A binder at this site has to cover exposed hydrophobic side chains while also satisfying nearby arginines and backbone groups, whose polarity makes them costly to bury without a partner. The target is a Mycobacteriaceae protein of the polyketide cyclase / dehydrase and lipid transport family.

Target sequence, possibly a single domain: MHTELRYERWYALLSTPLGLGPKTSEVRVVDGTLHVKMGWAFDAHIPIASIAGAEASYERTFTAGVHYSNGRWLVNGSGKGLVALTMEPPVTAKVPLRSVVLRSLVLSVTDPGALIAACTVATA

The starting design is a 70-residue minibinder that meets the target with two helices: QKKKKKKKKLKLIYLISALMIAAMFIAIYLITKRSKNNDDDDEINEKVGKIISIPFYLYNLLAKMILSSL

The predicted pose of the binder on its target:
């Protein structure tokens, strides 16, 4: 399964020169592993078996990029198409110069239904 | 015109962004240098997460203010 991080046009234009645009970003499921990347700022390989929950998020966000708050990482180029993932056990994500623990991730994707389906099928 | 004004503001955003990114890398480097033990992973997440979030939050705010105010 292959989808993309969903980017607003204004953020795609502003982020691309910084190395954080759509061309250097990825959302892809290969061999039971979800790869989420936003340029140099975030890179995680999440085993689907570690995804305890995947659901659409309708929370409003006015930010784009990589953010962290209260145990939740947000990796998005848009406030739309948000999918909230919960990992159990937690996995490792790479951020600039170090690895961090990823327990909860929200990302914006072009096809949220496909991502949710891919993340929930492994339990069958 | 509007288009030229927008280009000038975009160049300013990129300059500010470069400075904020450099500061972010320095801050993460210092945290990594201080982290000698297997400290609580949640504490590392809080420190590094805050440092990463600030430049993105400010970048978003500046970009929205500049682009919408034209």

All structures and binding effects here are computed, not measured. Each variant is made from the current lead, initially the starting design, and compared with it. Edited positions belong to the binder, and their contact partners to the target.

The first variant combines S53N, Y59Q and A63Y. Ser53 touches target His67 and hydrogen-bonds to the Tyr68 backbone, Tyr59 meets Leu14 and Leu18, and Ala63 faces Trp10. Predicted binding is preserved, and the lead stays. Asn53 keeps its hydrogen bond and adds packing against Tyr68, while Gln59 loses Leu18 and a bond to the Leu14 backbone. Tyr63 still meets Trp10. Gains and losses may cancel.

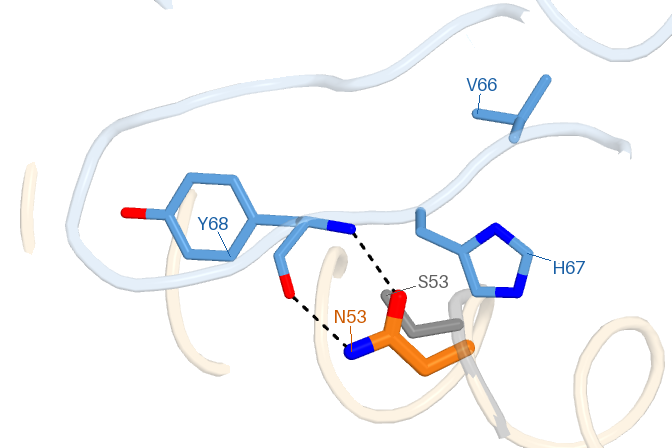
S53N beside target Val66, His67 and Tyr68, with the old side chain gray, the new one orange and target residues blue. Here and below, any dashes link polar atoms that lie close in one sampled model; only those that persist from model to model count as bonds in the text.

S17A and F56M alter a serine against target Leu18 and a phenylalanine among Leu20, Ala41, Gly65, Val66 and His67. The modelled variant looks like neither a better nor a worse binder than the current lead and is set aside. Ala17 retains Leu18, and Met56 retains Leu20, Val66 and His67, suggesting that this patch does not require a ring.

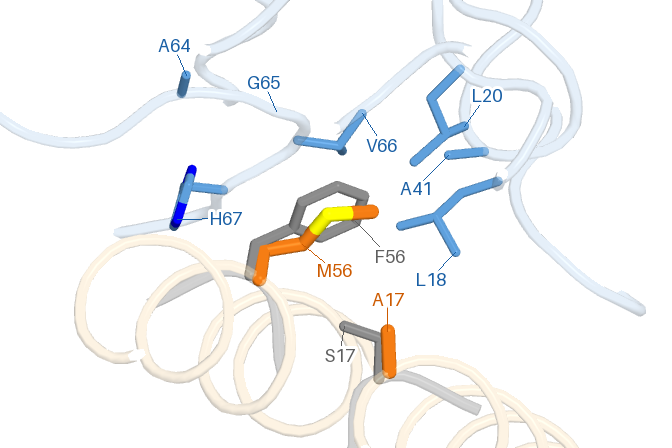
F56M and S17A with target Leu18, Leu20, Val66 and His67.

I21K replaces an isoleucine on target Trp40, and N45D an asparagine touching Tyr68 and Val101. Predicted binding probably persists unchanged, so neither edit is kept. Lys21 still lies against Trp40, presumably through its methylene groups. Asp45 keeps a bond to the Val101 backbone and gains a salt bridge to Arg98, perhaps offset by binder Ile28 and Thr32 losing that arginine.

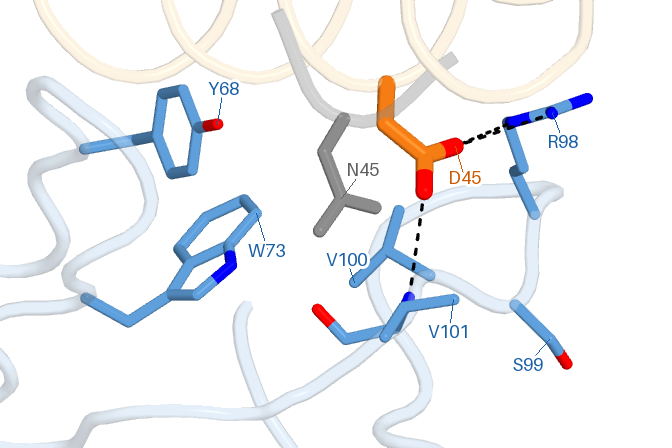
N45D with target Tyr68, Arg98, Val100 and Val101.

Next come F25W, Y29V, E46F and S53W. Phe25 rests on target Trp40, Pro96 and Leu97, Tyr29 grazes Leu97, and Glu46 and Ser53 hydrogen-bond to Tyr68. In silico, these edits should lower affinity, and they are dropped. No reliable binding geometry emerges, so crowding by the larger rings and lost hydrogen bonds are only possible explanations.

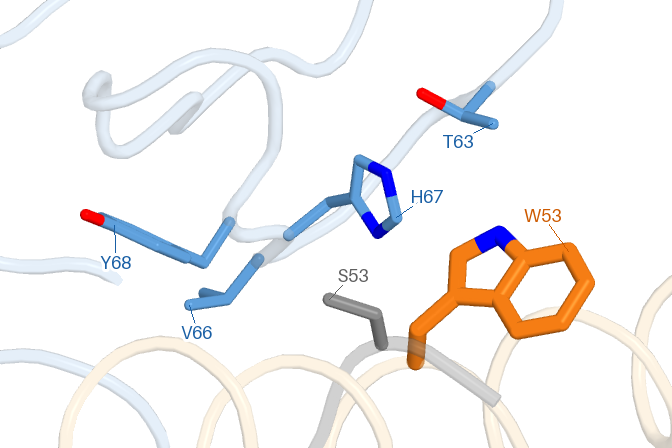
S53W with target Thr63, Val66, His67 and Tyr68.

F25L and Y29E revisit the positions beside target Leu97, together with D42K, at a salt bridge to Arg103, and N45D, beside Val101. In our computational screen, the set is predicted to leave binding unchanged and is not adopted. Leu25 keeps only Leu97 and Lys42 has no lasting partner, but Asp45 again pairs with Arg98, which may compensate.

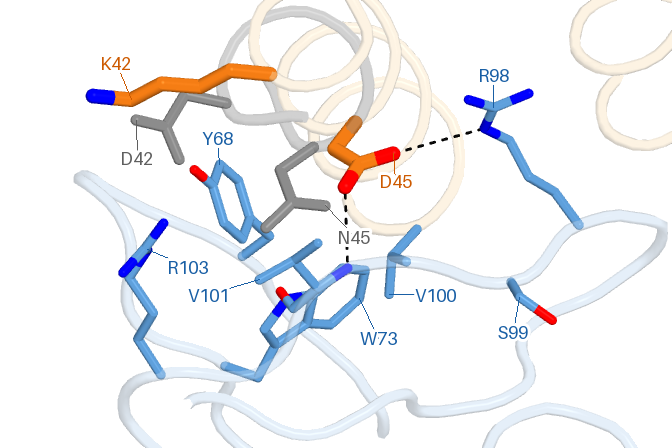
N45D and D42K with target Arg98, Val101 and Arg103.

I21T, E46T, F56Y and N60D change the residues facing, respectively, target Trp40, Tyr68, the Leu20 and Val66 patch, and Thr63 and Ala64. Predicted binding is diminished, and the lead stands. The binder cannot be placed with confidence. Added polarity on hydrophobic surfaces may be costly, and aspartate lacks the amide donor with which Asn60 could bond to the Ala64 backbone.

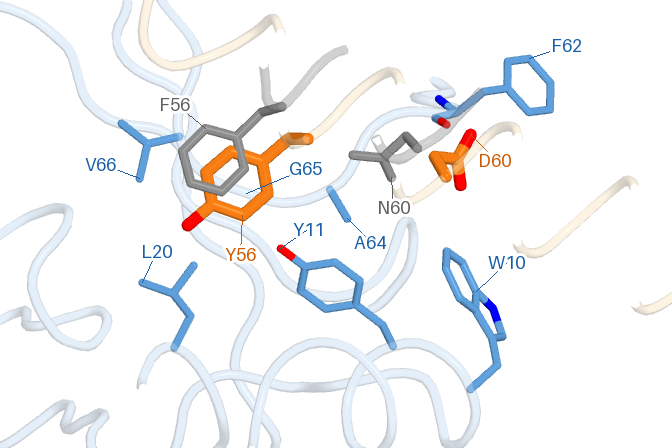
F56Y and N60D with target Trp10, Leu20, Ala64 and Val66.

Another variant joins I21K, T32L, N45D and F56M. Thr32 hydrogen-bonds to target Arg98, while Ile21, Asn45 and Phe56 sit at Trp40, Val101 and the Val66 patch. In the model it looks like a far better binder and becomes the current lead. Leu32 lies against Leu97 and Arg98, binder Asp45 and Asp41 both form salt bridges to Arg98, and binder Met20 reaches Leu18. Lys21 and Met56 hold their sites. The gain plausibly comes from covering the arginine's hydrocarbon stem while pairing its charge. Only T32L is previously untried, but it may depend on its companions.

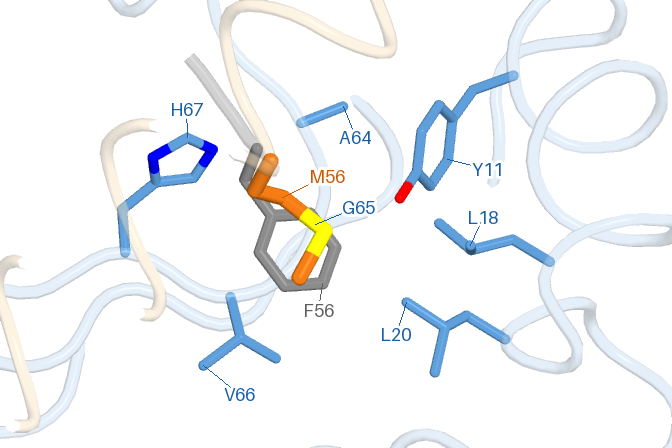
F56M with target Leu20, Gly65, Val66 and His67.

I44V, M56F and K64M act on residues touching target Arg98, the Val66 patch and Trp10, respectively. Predicted binding probably deteriorates, and the edits are discarded. Val44 still meets Arg98, Phe56 trades His67 for Ala41, and Met64 adds Leu14. These contacts do not readily explain the decline, though valine may cover the arginine less fully.

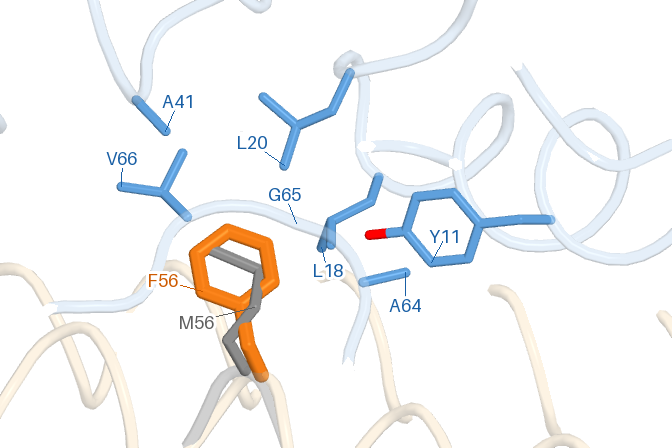
M56F with target Leu20, Ala41, Gly65 and Val66.

D41T, V48D, S53P and Y59E follow. Asp41 and Val48 contact target Arg98, Ser53 meets His67 and Tyr68, and Tyr59 covers Leu14 and Leu18. In silico, the combination should lower affinity sharply, so the lead is retained. There is no dependable model of the complex. A mid-helix proline and carboxylates at hydrophobic contacts are both plausible causes.

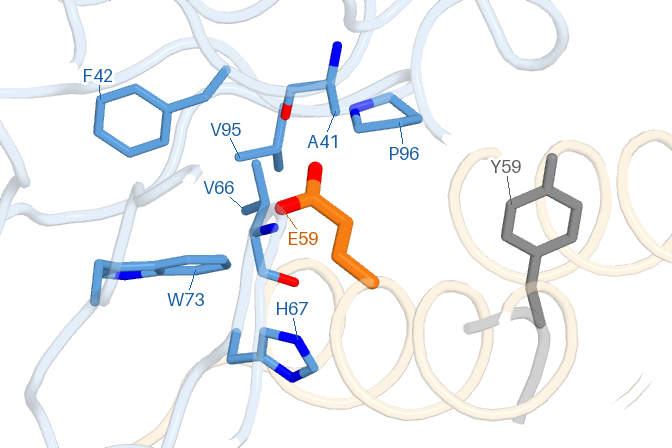
Y59E, with the variant laid onto the earlier design's pose, and target Val66, His67, Trp73 and Val95.

In the S17N, L32V, I44Y variant, the outgoing serine touches target Pro17 and Leu18, the leucine Leu97 and Arg98, and the isoleucine Arg98. Our screen predicts much weaker binding, and nothing carries forward. The new contacts are uncertain, but larger side chains at binder positions 17 and 44 may not fit, and Val32 has less reach.

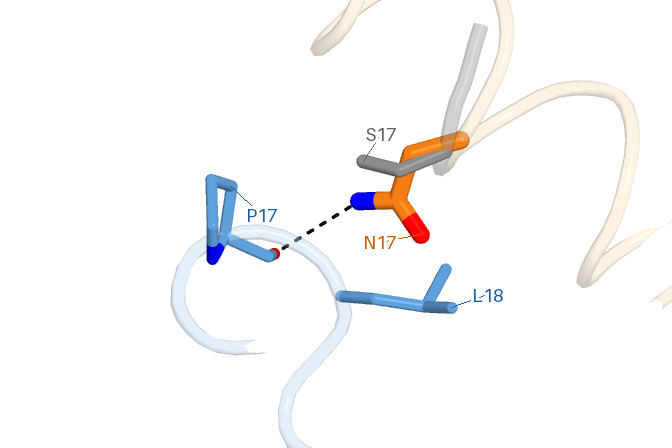
S17N with target Pro17 and Leu18.

Y14I, I52L and Y59F involve Tyr14 on target Pro17, Ile52 among Val66, Trp73, Val95 and Pro96, and Tyr59, which hydrogen-bonds to the Leu14 backbone. Computed binding is diminished, leaving the lead in place. The binder shifts: Ile14 disengages, Leu52 gains a backbone bond to Val66 but loses Trp73 and Val95, and Phe59 loses the hydrogen bond. Even conservative replacements may disturb how the helices sit.

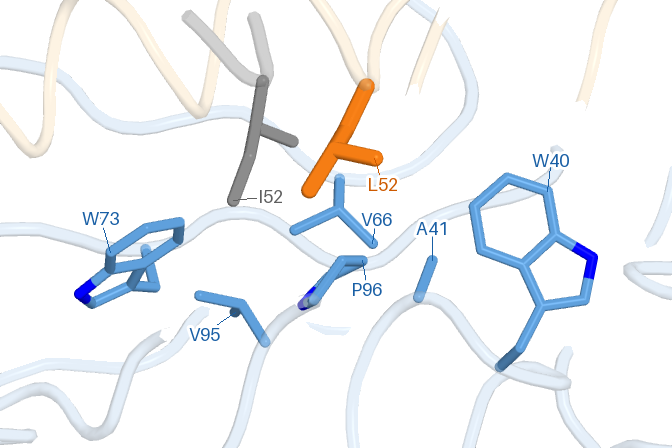
I52L with target Val66, Trp73, Val95 and Pro96.

I26K changes a residue with no stable target contact, and D41P one that holds target Arg98 by a salt bridge and a backbone hydrogen bond. The modelled variant looks like a better binder and becomes the current lead. Pro41 keeps only the backbone bond and Lys26 remains unengaged, so contacts do not explain the gain. Proline may steady the start of the second helix, and lysine may suit an exposed position.

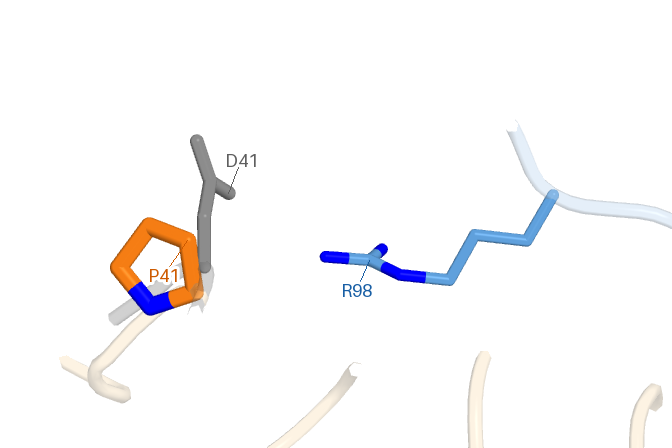
D41P with target Arg98.

K6F, S17A and E46D come together. Lys6 has no regular partner, Ser17 hydrogen-bonds to the target's Pro17 backbone, and Glu46 leans on Tyr68. Predicted binding probably improves, and this variant takes over as the current lead. Phe6 stays off the interface, and Ala17 gives up the hydrogen bond but remains against Pro17 and Leu18. Asp46 now hydrogen-bonds to Tyr68, as binder Ser53 does to His67. Those bonds may account for the gain, although no edit is isolated.

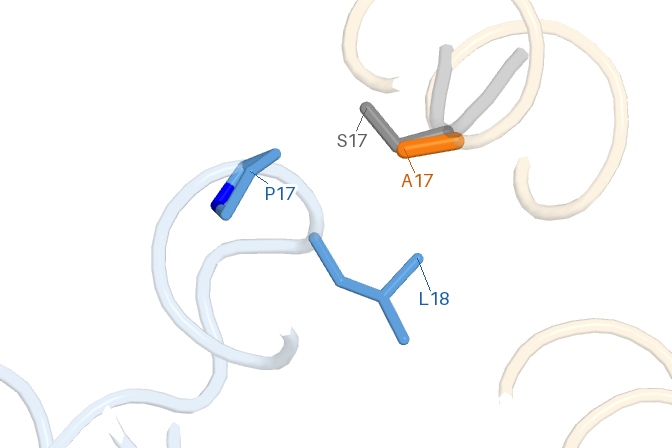
S17A with target Pro17 and Leu18.

I28L and I44D replace isoleucines lying on target Pro96 and Leu97, and on Arg98, respectively. In silico, the pair should lower affinity greatly and is dropped. Leu28 loses Leu97, Asp44 only brushes Arg98, and binder Pro41 loses its backbone bond. An acid near an arginine does not guarantee a salt bridge, and this position seems to need nonpolar packing instead.

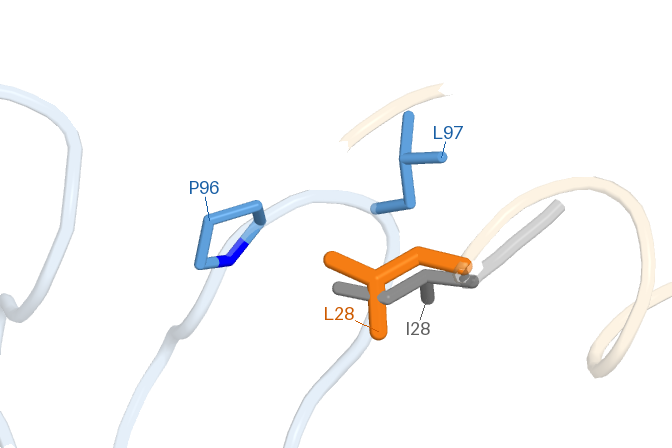
I28L with target Pro96 and Leu97.

I44T alters the same contact with target Arg98, alongside I51V at a position with no persistent partner. The screen predicts weaker binding, so the lead holds. Thr44 still touches Arg98 and Val51 remains free, but binder Ser53 loses its bond to His67 and binder Asn60 leaves Trp10. The smaller, more polar threonine is the likelier cause, though it is not tested alone.

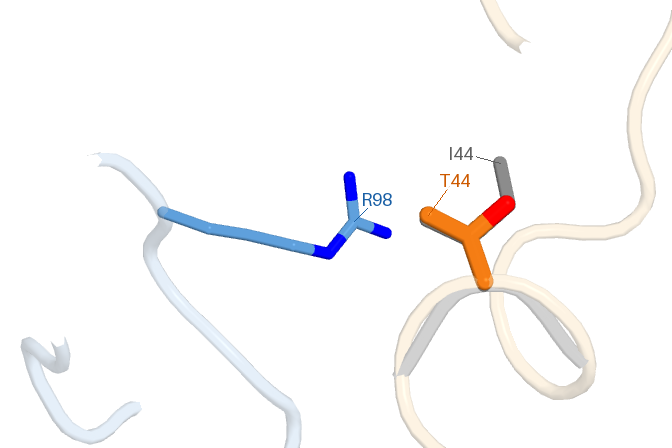
I44T with target Arg98.

F25N, I44F and K64I replace the ring on target Trp40, Pro96 and Leu97, the isoleucine on Arg98 and the lysine on Trp10. Predicted binding is greatly diminished, and the variant is set aside. Asn25 loses Trp40 and only skims the others. Phe44 meets Arg98, but binder Pro41 and Val48 lose their contacts with it. Lost hydrophobic cover and disturbance around the arginine probably outweigh Ile64 reaching Leu14.

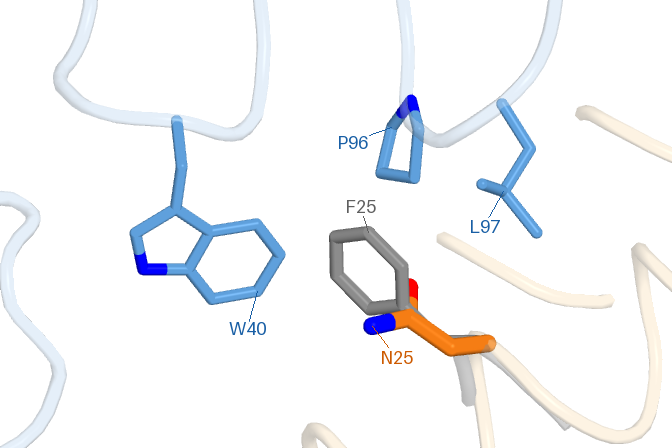
F25N with target Trp40, Pro96 and Leu97.

K21I and I44V change the residues against target Trp40 and Arg98. In the model this looks like a far worse binder than the current lead and is not kept. Ile21 adds Leu18 and Val44 retains Arg98, while binder Ile13 and Ala17 lose Pro17 and binder Met20 loses Leu18. Altered seating of the first helix may compound thinner cover of the arginine.

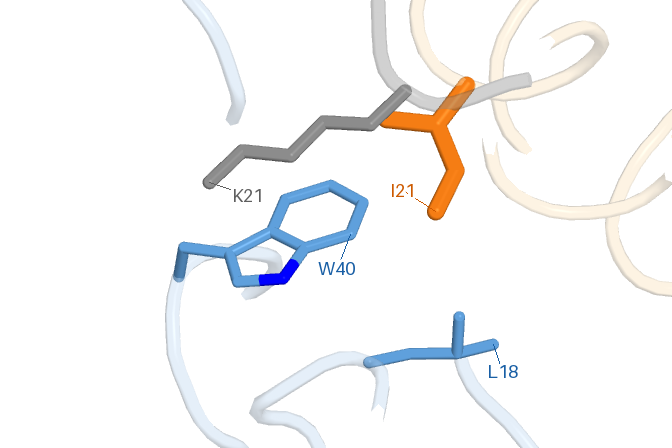
K21I with target Leu18 and Trp40.

The best design overall carries K6F, S17A, I21K, I26K, T32L, D41P, N45D, E46D and F56M. It has a confidently modelled interface and is predicted to bind far better than the starting design: QKKKKFKKKLKLIYLIAALMKAAMFKAIYLILKRSKNNDDPDEIDDKVGKIISIPMYLYNLLAKMILSSL

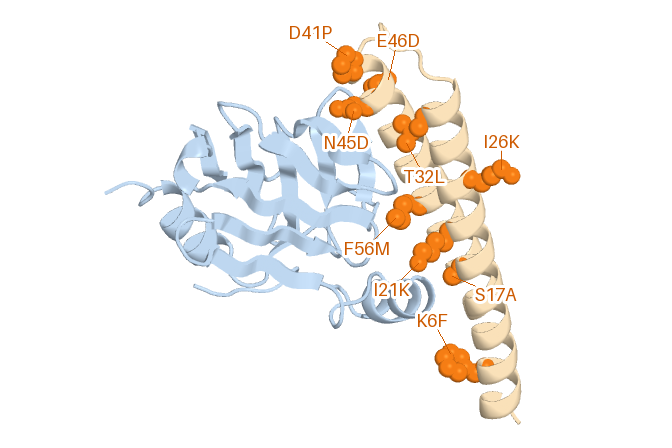
The whole final complex, with the target pale blue, the binder pale orange and side chains that differ from the start as orange spheres.

The predictions favor a binder that surrounds target Arg98 with aliphatic side chains, here Leu32, Ile44 and Val48, and pairs its charge with Asp45. Isoleucine at binder position 44 has the most consistent support: every variant replacing it is predicted to bind worse, although each also carries other edits. Nearby, the favored design uses Pro41 for a backbone bond to Arg98, and short polar residues, Asp46 and Ser53, to bond with target Tyr68 and His67.

Elsewhere, the models favor hydrophobic cover: binder Phe25 and Ile28 over target Pro96 and Leu97, Ile52 against Val66 and Trp73, Met56 at Leu20, and a small residue at position 17 against Pro17. Binder Lys21 can lie along Trp40, while Tyr59 and Asn60 supply hydrogen bonds to the target backbone. On the evidence of combined edits, the predictions disfavor acids at binder positions 44, 48 and 59, a small polar residue at 25, bulky rings at 46 and 53, and proline in the middle of the second helix.